# Shaping a nanobody against a pikeperch cystatin

The starting design is a 119-residue nanobody (VHH) that has no reliably modelled position on its target, a cystatin domain-containing protein from the pikeperch, Sander lucioperca.

Target sequence: MYYVPATEEIQEICDQVKPQVEKKTGKYYVEFIANEYRRQYGADGINYLIKVHVAETDYIHVEVLQDLKEKVSLINVKEHQTKQSLIVPF

Starting nanobody: EVQLVESGGGLVQPGGSLTLSCAASGFTSPPNAMAWYRQAPGKKRELVAGISDSGSTHYMDSVKGRFTISRDNAKNSVYLQMNSLRAEDTAVYYCAAVYYYGADSKVYWGQGTLVTVSS

The predicted pose of the binder on its target:
Amino acid sequence: MYYVPATEEIQEICDQVKPQVEKKTGKYYVEFIANEYRRQYGADGINYLIKVHVAETDYIHVEVLQDLKEKVSLINVKEHQTKQSLIVPF
Amino acid sequence: EVQLVESGGGLVQPGGSLTLSCAASGFTSPPNAMAWYRQAPGKKRELVAGISDSGSTHYMDSVKGRFTISRDNAKNSVYLQMNSLRAEDTAVYYCAAVYYYGADSKVYWGQGTLVTVSS
């Protein structure tokens, strides 16, 4: 109810966009483990919001679009999140 | 069923203030997040401010320091205090509520309230 655990499929999505996340934040992530997610279906494909564990107490939120051709692209990154931070599209 | 009704819009002079309200009905539980969006004629709808069920807030850059979002869970309501209004703030303002069920999310929209900032 409070969270939806990430699956292998969600981790694969995270792994595909990890280089784009690293370029955007200017950081290299040794740990990049999807923790929980939400999704929203739309006309352009599926929008995923994923909470990613990147260090001991540090989380980031990663927004990804999987388009109608199933191509995955990074939409946004929100740094400095916590385990308890709600994943919202704003 | 969930319904969102905005109020508080109107005509105001530049530099003036307005408070927008959004009353929600049909809730069995509070939304996971609530937000205000706006849409000016000929422009795309844009996020103005958001607030989570934990009270965390977010604002678009152009309204920071001028607008304040708040919520009252007892009344299932969200408010937007708008100060130091500018002509560029003229738009229809929409309330939104975000619910999660499983992995999916659902966004409910109000019908909008018009804010006009003009001399």

All structures and binding effects here are computational estimates that experiments would have to confirm. Residues are numbered sequentially along each chain, without an antibody numbering scheme. Every mutation is in the nanobody, within its binding loops CDR1, CDR2 and CDR3. Each candidate is built on the running best and compared with it.

## 1. Y100→F

Y100→F, in CDR3, is predicted to improve binding. The nanobody now takes up a defined position, with F100 against target R38, L86 and V88. Only a hydroxyl is removed, so the less polar ring may settle more easily beside the leucine and valine in this setting. The candidate becomes the running best.

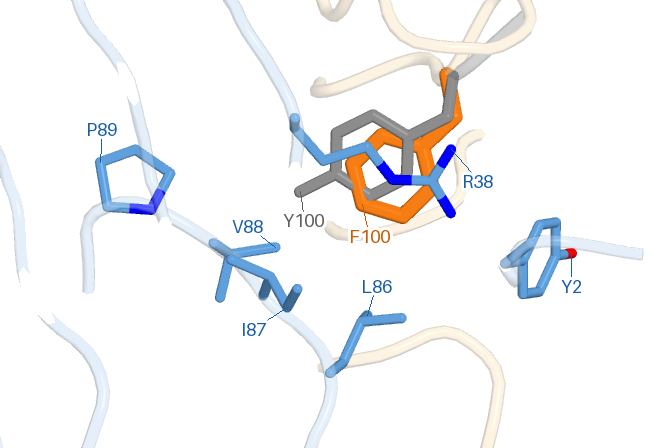
Y100→F near target R38, L86 and V88, with the old side chain gray, the new one orange and target residues blue. Here and below, any dashes link polar atoms that lie close in one sampled model; only those that persist from model to model count as bonds in the text.

## 2. P30→I/F100→Y

The pair P30→I/F100→Y is predicted to impair binding. P30, in CDR1, has no stable contact to lose, while the reversion replaces the ring lying on target R38, L86 and V88. The nanobody's placement becomes uncertain again. Undoing the first mutation could be enough to explain this, though removing a rigid proline may also matter.

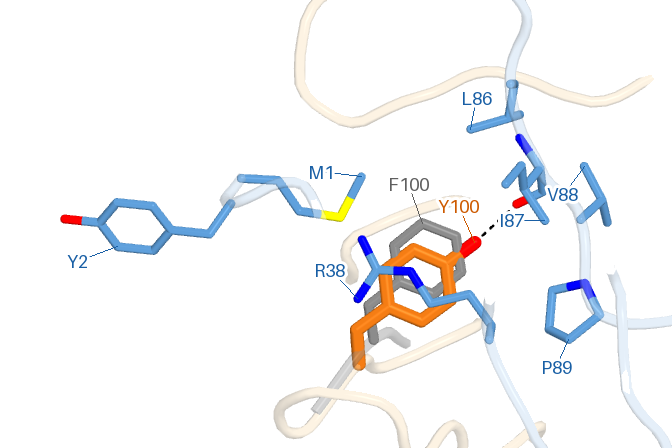
F100→Y beside target Y2, R38, L86 and V88.

## 3. S29→F/A103→P

S29→F/A103→P is computed to be unfavorable. In the running best, S29 of CDR1 makes no lasting contact, whereas A103 of CDR3 rests on target Y37 and shares a backbone hydrogen bond with target R39. The candidate has no dependable docking geometry, so its contacts cannot show which mutation is responsible. Neither is kept.

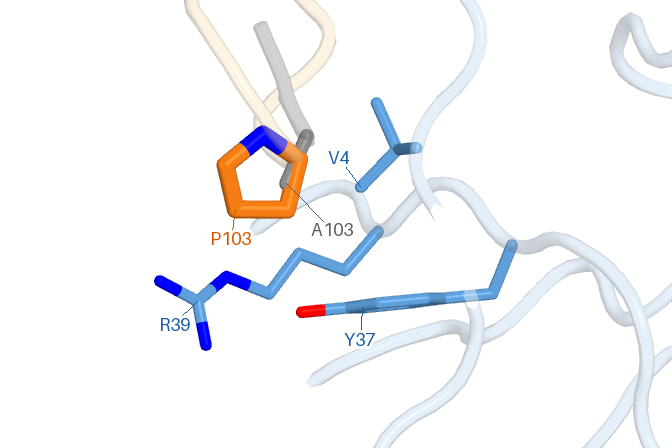
A103→P with target V4, Y37 and R39.

## 4. H58→Q/S105→L

Together, H58→Q/S105→L are predicted to improve binding greatly. In CDR2, H58 only grazes target F90, but Q58 lies against target L86 and hydrogen-bonds to its backbone. In CDR3, L105 keeps serine's backbone bond to target R39 and adds packing against target R38, Q40 and P89. Leucine plausibly suits the proline ring and the hydrocarbon stems of the two polar side chains.

The interface also shifts. Nanobody A33 and A35 leave target F90, nanobody V98 meets target V88, and the nanobody's framework Y37 touches target P89 and hydrogen-bonds to its backbone. The gain belongs to the pair, and both mutations carry forward.

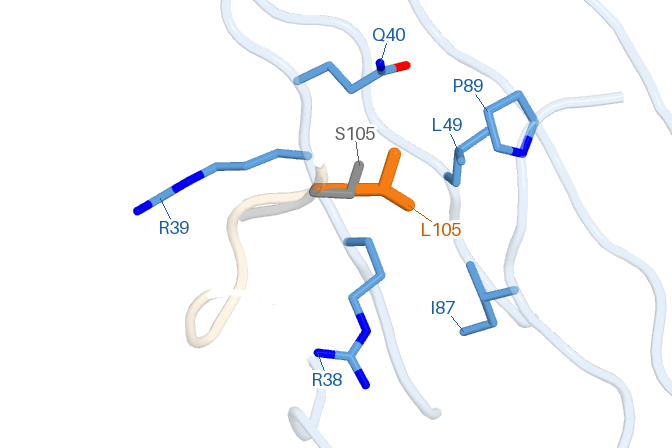
S105→L among target R38, R39, Q40 and P89.

## 5. F100→V/L105→E

The CDR3 combination F100→V/L105→E is predicted to be severely damaging. Beforehand, both residues touch target R38, and L105 also reaches target Q40 and P89. Afterward, the nanobody cannot be placed with confidence. Valine lacks the ring's reach and glutamate puts a charge where leucine packed, so either could contribute, even with a positive arginine nearby.

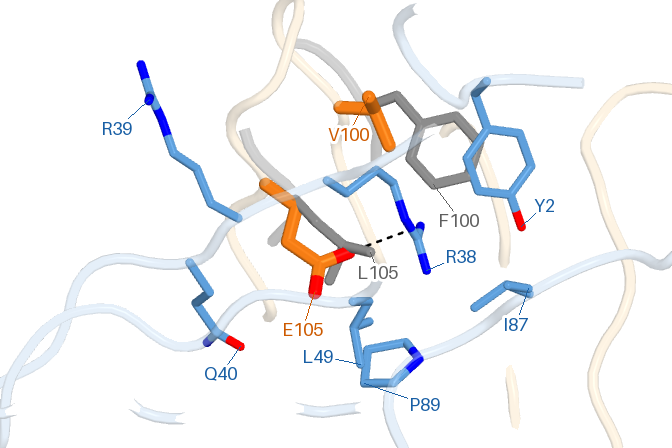
F100→V/L105→E near target Y2, R38, Q40 and P89.

## 6. A103→G/L105→G

A103→G/L105→G is computed to be strongly unfavorable. The two glycines remove side chains that meet target Y37, R38, Q40 and P89, and no well-defined complex remains. Both original residues also form backbone hydrogen bonds with target R39. Glycine can make such bonds, but its flexibility probably raises the cost of holding CDR3 along that target strand.

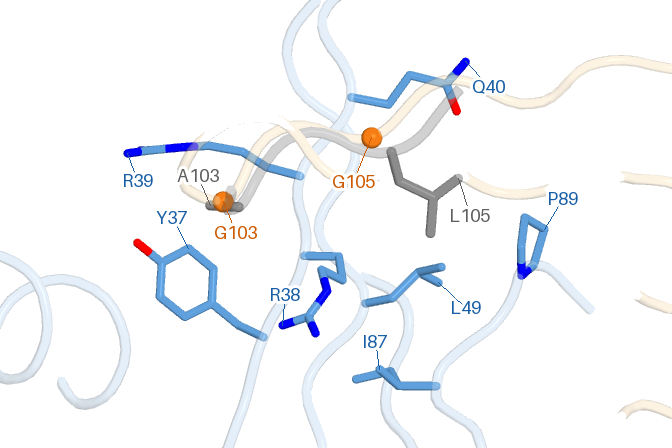
A103→G/L105→G alongside target Y37, R38, R39, Q40 and P89.

## 7. A103→P

On its own, A103→P is predicted to be tolerated, with little change in binding. Proline retains alanine's contact with target Y37 and the backbone bond to target R39, and adds packing against target V4 and R39. Since proline has no amide hydrogen, that bond presumably uses its carbonyl. This casts suspicion on S29→F in candidate 3, although the background has since changed. The running best keeps A103.

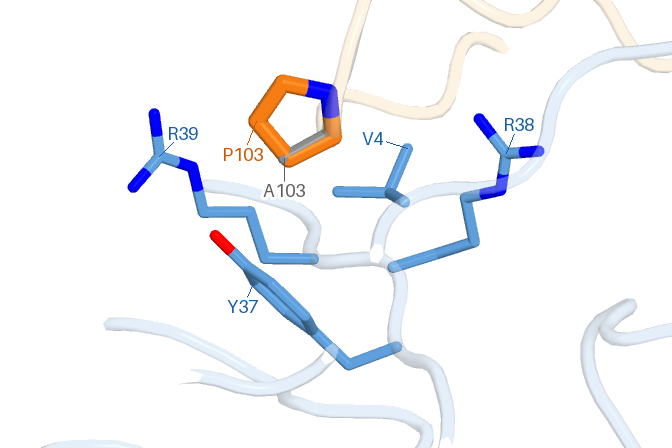
A103→P next to target V4, Y37, R38 and R39.

## 8. A33→V/S56→L

A33→V/S56→L is predicted to be advantageous. In CDR1, A33 touches only target L86, while V33 spans target L86 and V88. In CDR2, S56 has no consistent partner, while L56 reaches target L86. The larger nonpolar side chains probably bury this hydrophobic patch more fully, though their separate shares are unknown. Both join the running best.

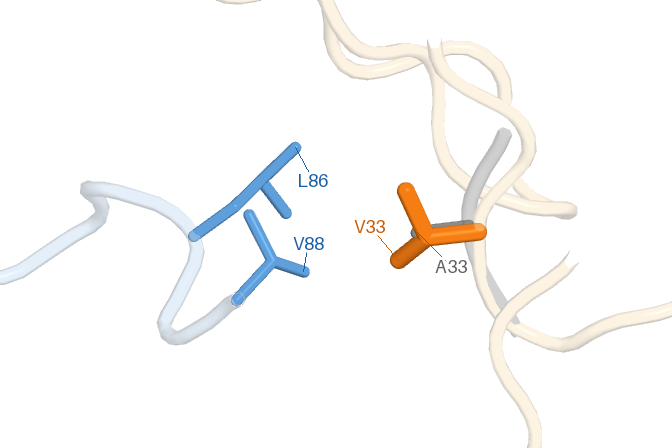
A33→V with target L86 and V88.

## 9. A103→P

Repeated on the new running best, A103→P is computed to be essentially neutral. The contact with target Y37 and the backbone bond to target R39 persist, and proline adds packing against that arginine. Extra contact evidently need not bring stronger predicted binding, and alanine stays.

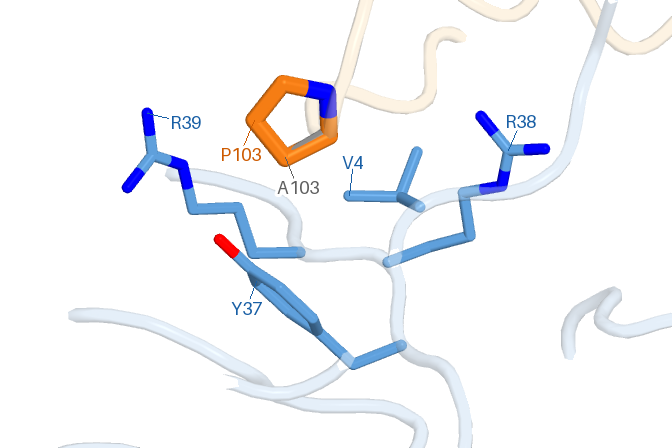
A103→P beside target V4, Y37, R38 and R39.

## 10. Q58→Y/L105→E

Q58→Y/L105→E is predicted to impair binding sharply. Q58 sits against target S85 and L86 and bonds to the L86 backbone, whereas Y58 merely brushes target K78. E105 preserves the backbone bond to target R39 and contact with target R38 and P89, but loses target Q40. The missing hydrogen bond and the cost of partly burying a carboxylate are both plausible causes.

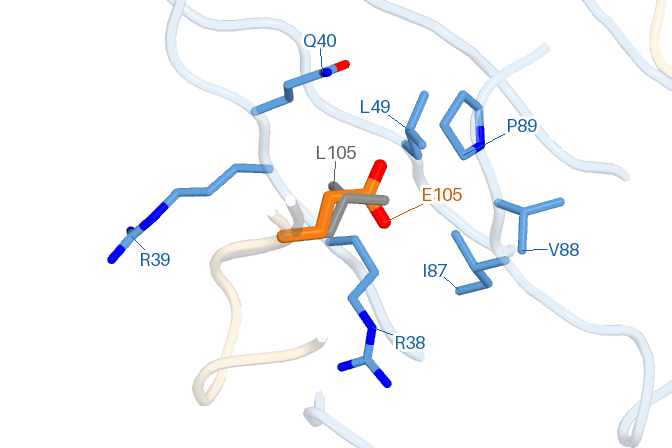
L105→E among target R38, R39, Q40 and P89.

## 11. Q58→N/F100→Y

Q58→N/F100→Y is predicted to leave binding about the same. N58, a shorter amide, reproduces glutamine's contacts with target S85 and L86, including the hydrogen bond. Y100 lies against target Y2 and R38, as F100 now does, and adds a hydrogen bond to the backbone of target I87.

The earlier preference for phenylalanine thus seems to depend on context, with a better-supported interface perhaps accommodating the hydroxyl. The two mutations could also offset each other. The running best is unchanged.

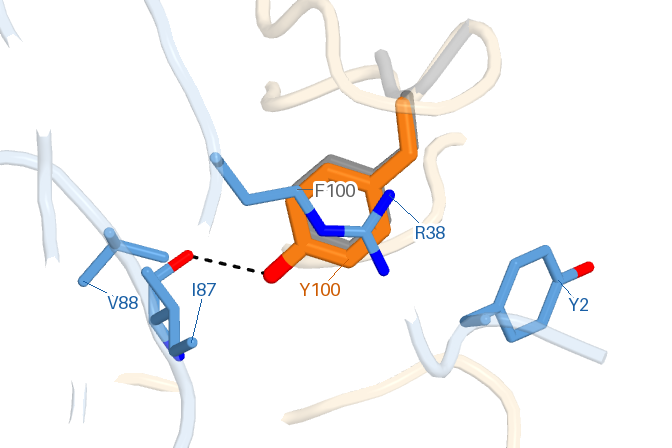
F100→Y near target Y2, R38, I87 and V88.

## 12. S52→V/S54→M

In CDR2, S52→V/S54→M is computed to be unfavorable. V52 turns serine's glancing touch on target L86 into packing, while position 54 has no regular contact before or after. However, nanobody V33 and L56 both lose their hold on target L86. The new valine may be displacing neighbors that already cover the same leucine.

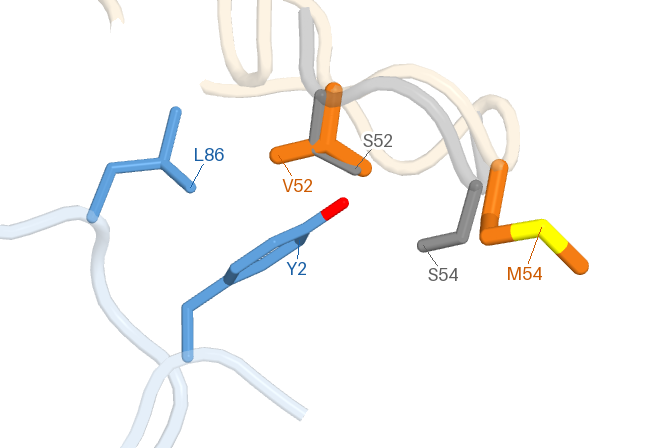
S52→V/S54→M with target Y2 and L86.

## 13. G102→D/L105→V

G102→D/L105→V, in CDR3, is predicted to be damaging. The two positions keep their backbone-mediated bonds to target R38 and R39, respectively. V105 still meets target R38 and P89 but no longer reaches Q40. Elsewhere, nanobody V98 loses target V88, while nanobody A103 gains packing on target R39. Valine may be too short, or replacing glycine may strain the loop.

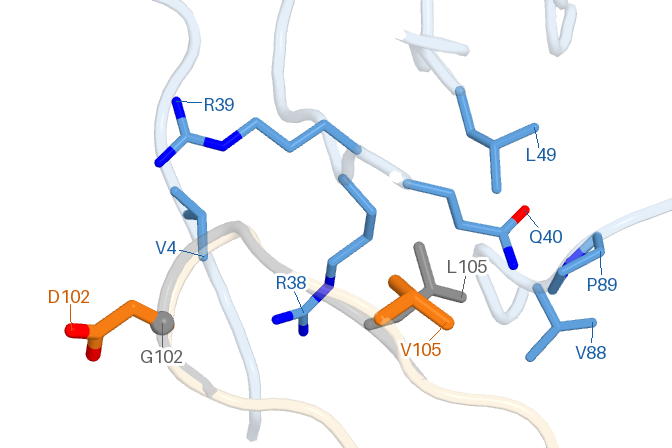
G102→D/L105→V near target R38, R39, Q40 and P89.

## 14. Y99→V

Y99→V is predicted to be tolerated, without a clear gain. Neither side chain engages the target consistently, which probably explains why this CDR3 position can give up an aromatic ring right beside the interface residue F100. The running best retains Y99.

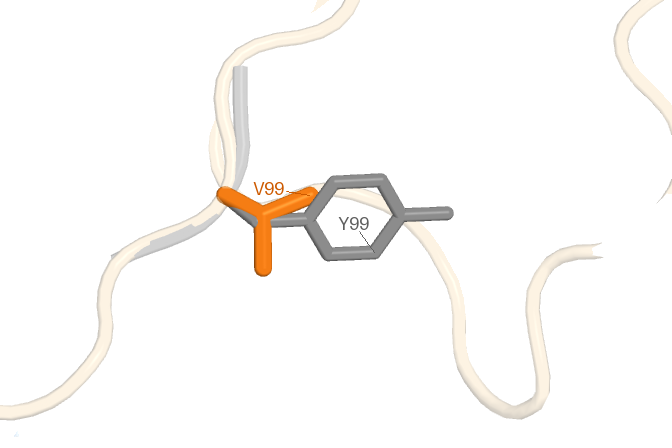
Y99→V, with no target residue close enough to be drawn.

## 15. V33→A/Q58→H

The double reversion V33→A/Q58→H is predicted to impair binding. A33 keeps target L86 but loses V88. H58 rests on target K78, giving up glutamine's packing on target S85 and L86 and its hydrogen bond. Nanobody L56 also comes away from target L86. Thinner coverage of this target loop is the likely cause, and either mutation could contribute.

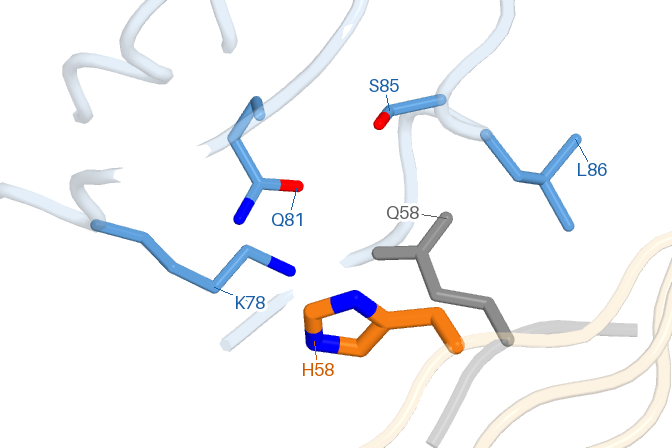
Q58→H beside target K78, Q81, S85 and L86.

## 16. N32→W

N32→W, in CDR1, is computed to be roughly neutral. Tryptophan keeps asparagine's contact with target Y2 and extends to target V88, and nanobody A103 gains packing on target R39. In exchange, nanobody L47 loses target V88, nanobody L105 loses target P89, and nanobody G102 loses its hydrogen bond to target R38. The gains and losses appear to cancel, and N32 stays.

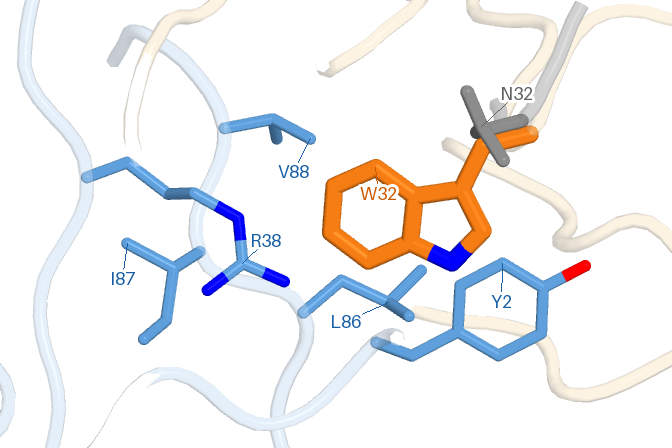
N32→W near target Y2, R38 and V88.

## 17. D53→R/L105→H

D53→R/L105→H is predicted to be highly damaging. Position 53, in CDR2, only skims target Y2 with either side chain. H105 keeps leucine's contacts, adds packing on target R39 and L49, and makes a further hydrogen bond to the R39 backbone. These contacts do not explain the loss. Burying a polar ring or reversing the charge at position 53 might carry a cost.

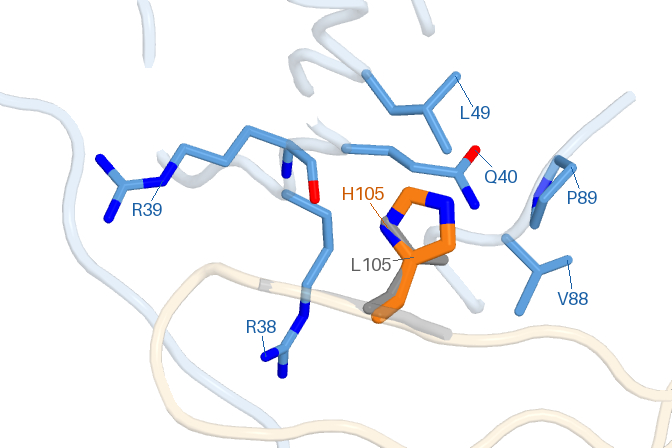
L105→H among target R38, R39, Q40, L49 and P89.

## The final design and what the target wants

The overall best is candidate 8, which carries A33→V/S56→L/H58→Q/Y100→F/S105→L. It has a confidently modelled interface and is predicted to bind far better than the starting design.

Final nanobody: EVQLVESGGGLVQPGGSLTLSCAASGFTSPPNVMAWYRQAPGKKRELVAGISDSGLTQYMDSVKGRFTISRDNAKNSVYLQMNSLRAEDTAVYYCAAVYFYGADLKVYWGQGTLVTVSS

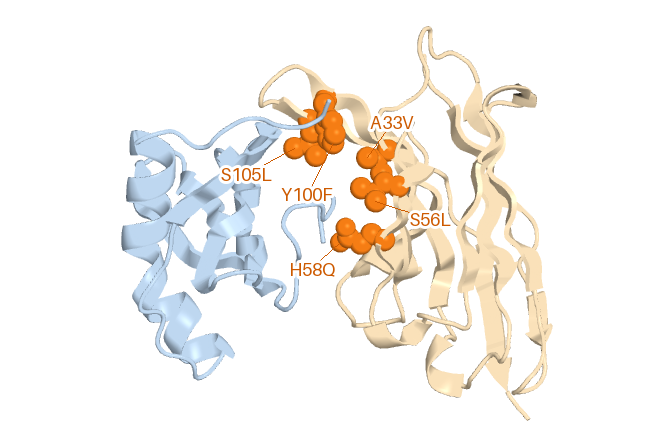
The final complex, with the target pale blue, the nanobody pale orange and side chains that differ from the start as orange spheres.

The predictions favor a binder that holds two parts of the target at once. The first is the target strand from Y37 to Y41, which nanobody G102, A103 and L105 engage through backbone hydrogen bonds. Nanobody D104 adds a salt bridge to target R39 and contact with target Y41. On the nanobody side, position 103 accepts alanine or proline in the developed interface. Position 100 appears to suit an aromatic ring, with phenylalanine preferred early and tyrosine tolerated later. Leucine is the best-supported choice at 105: candidates replacing it with glutamate, glycine, valine or histidine all fare worse, although each carries a second mutation.

The second is the target loop from S85 to P89. Here the predictions favor nonpolar side chains, such as nanobody V33 and L56, around target L86 and V88, together with an amide at nanobody position 58 that can bond to the target L86 backbone. Nanobody L47 and V98 add cover on target V88, and nanobody Y37 and V107 on target P89.

With the caution that paired mutations share responsibility, the predictions argue against rings at nanobody position 58, charge at 105, glycines replacing the CDR3 packing residues, and further crowding around target L86. They favor side chains that fill open space while leaving their neighbors' contacts intact.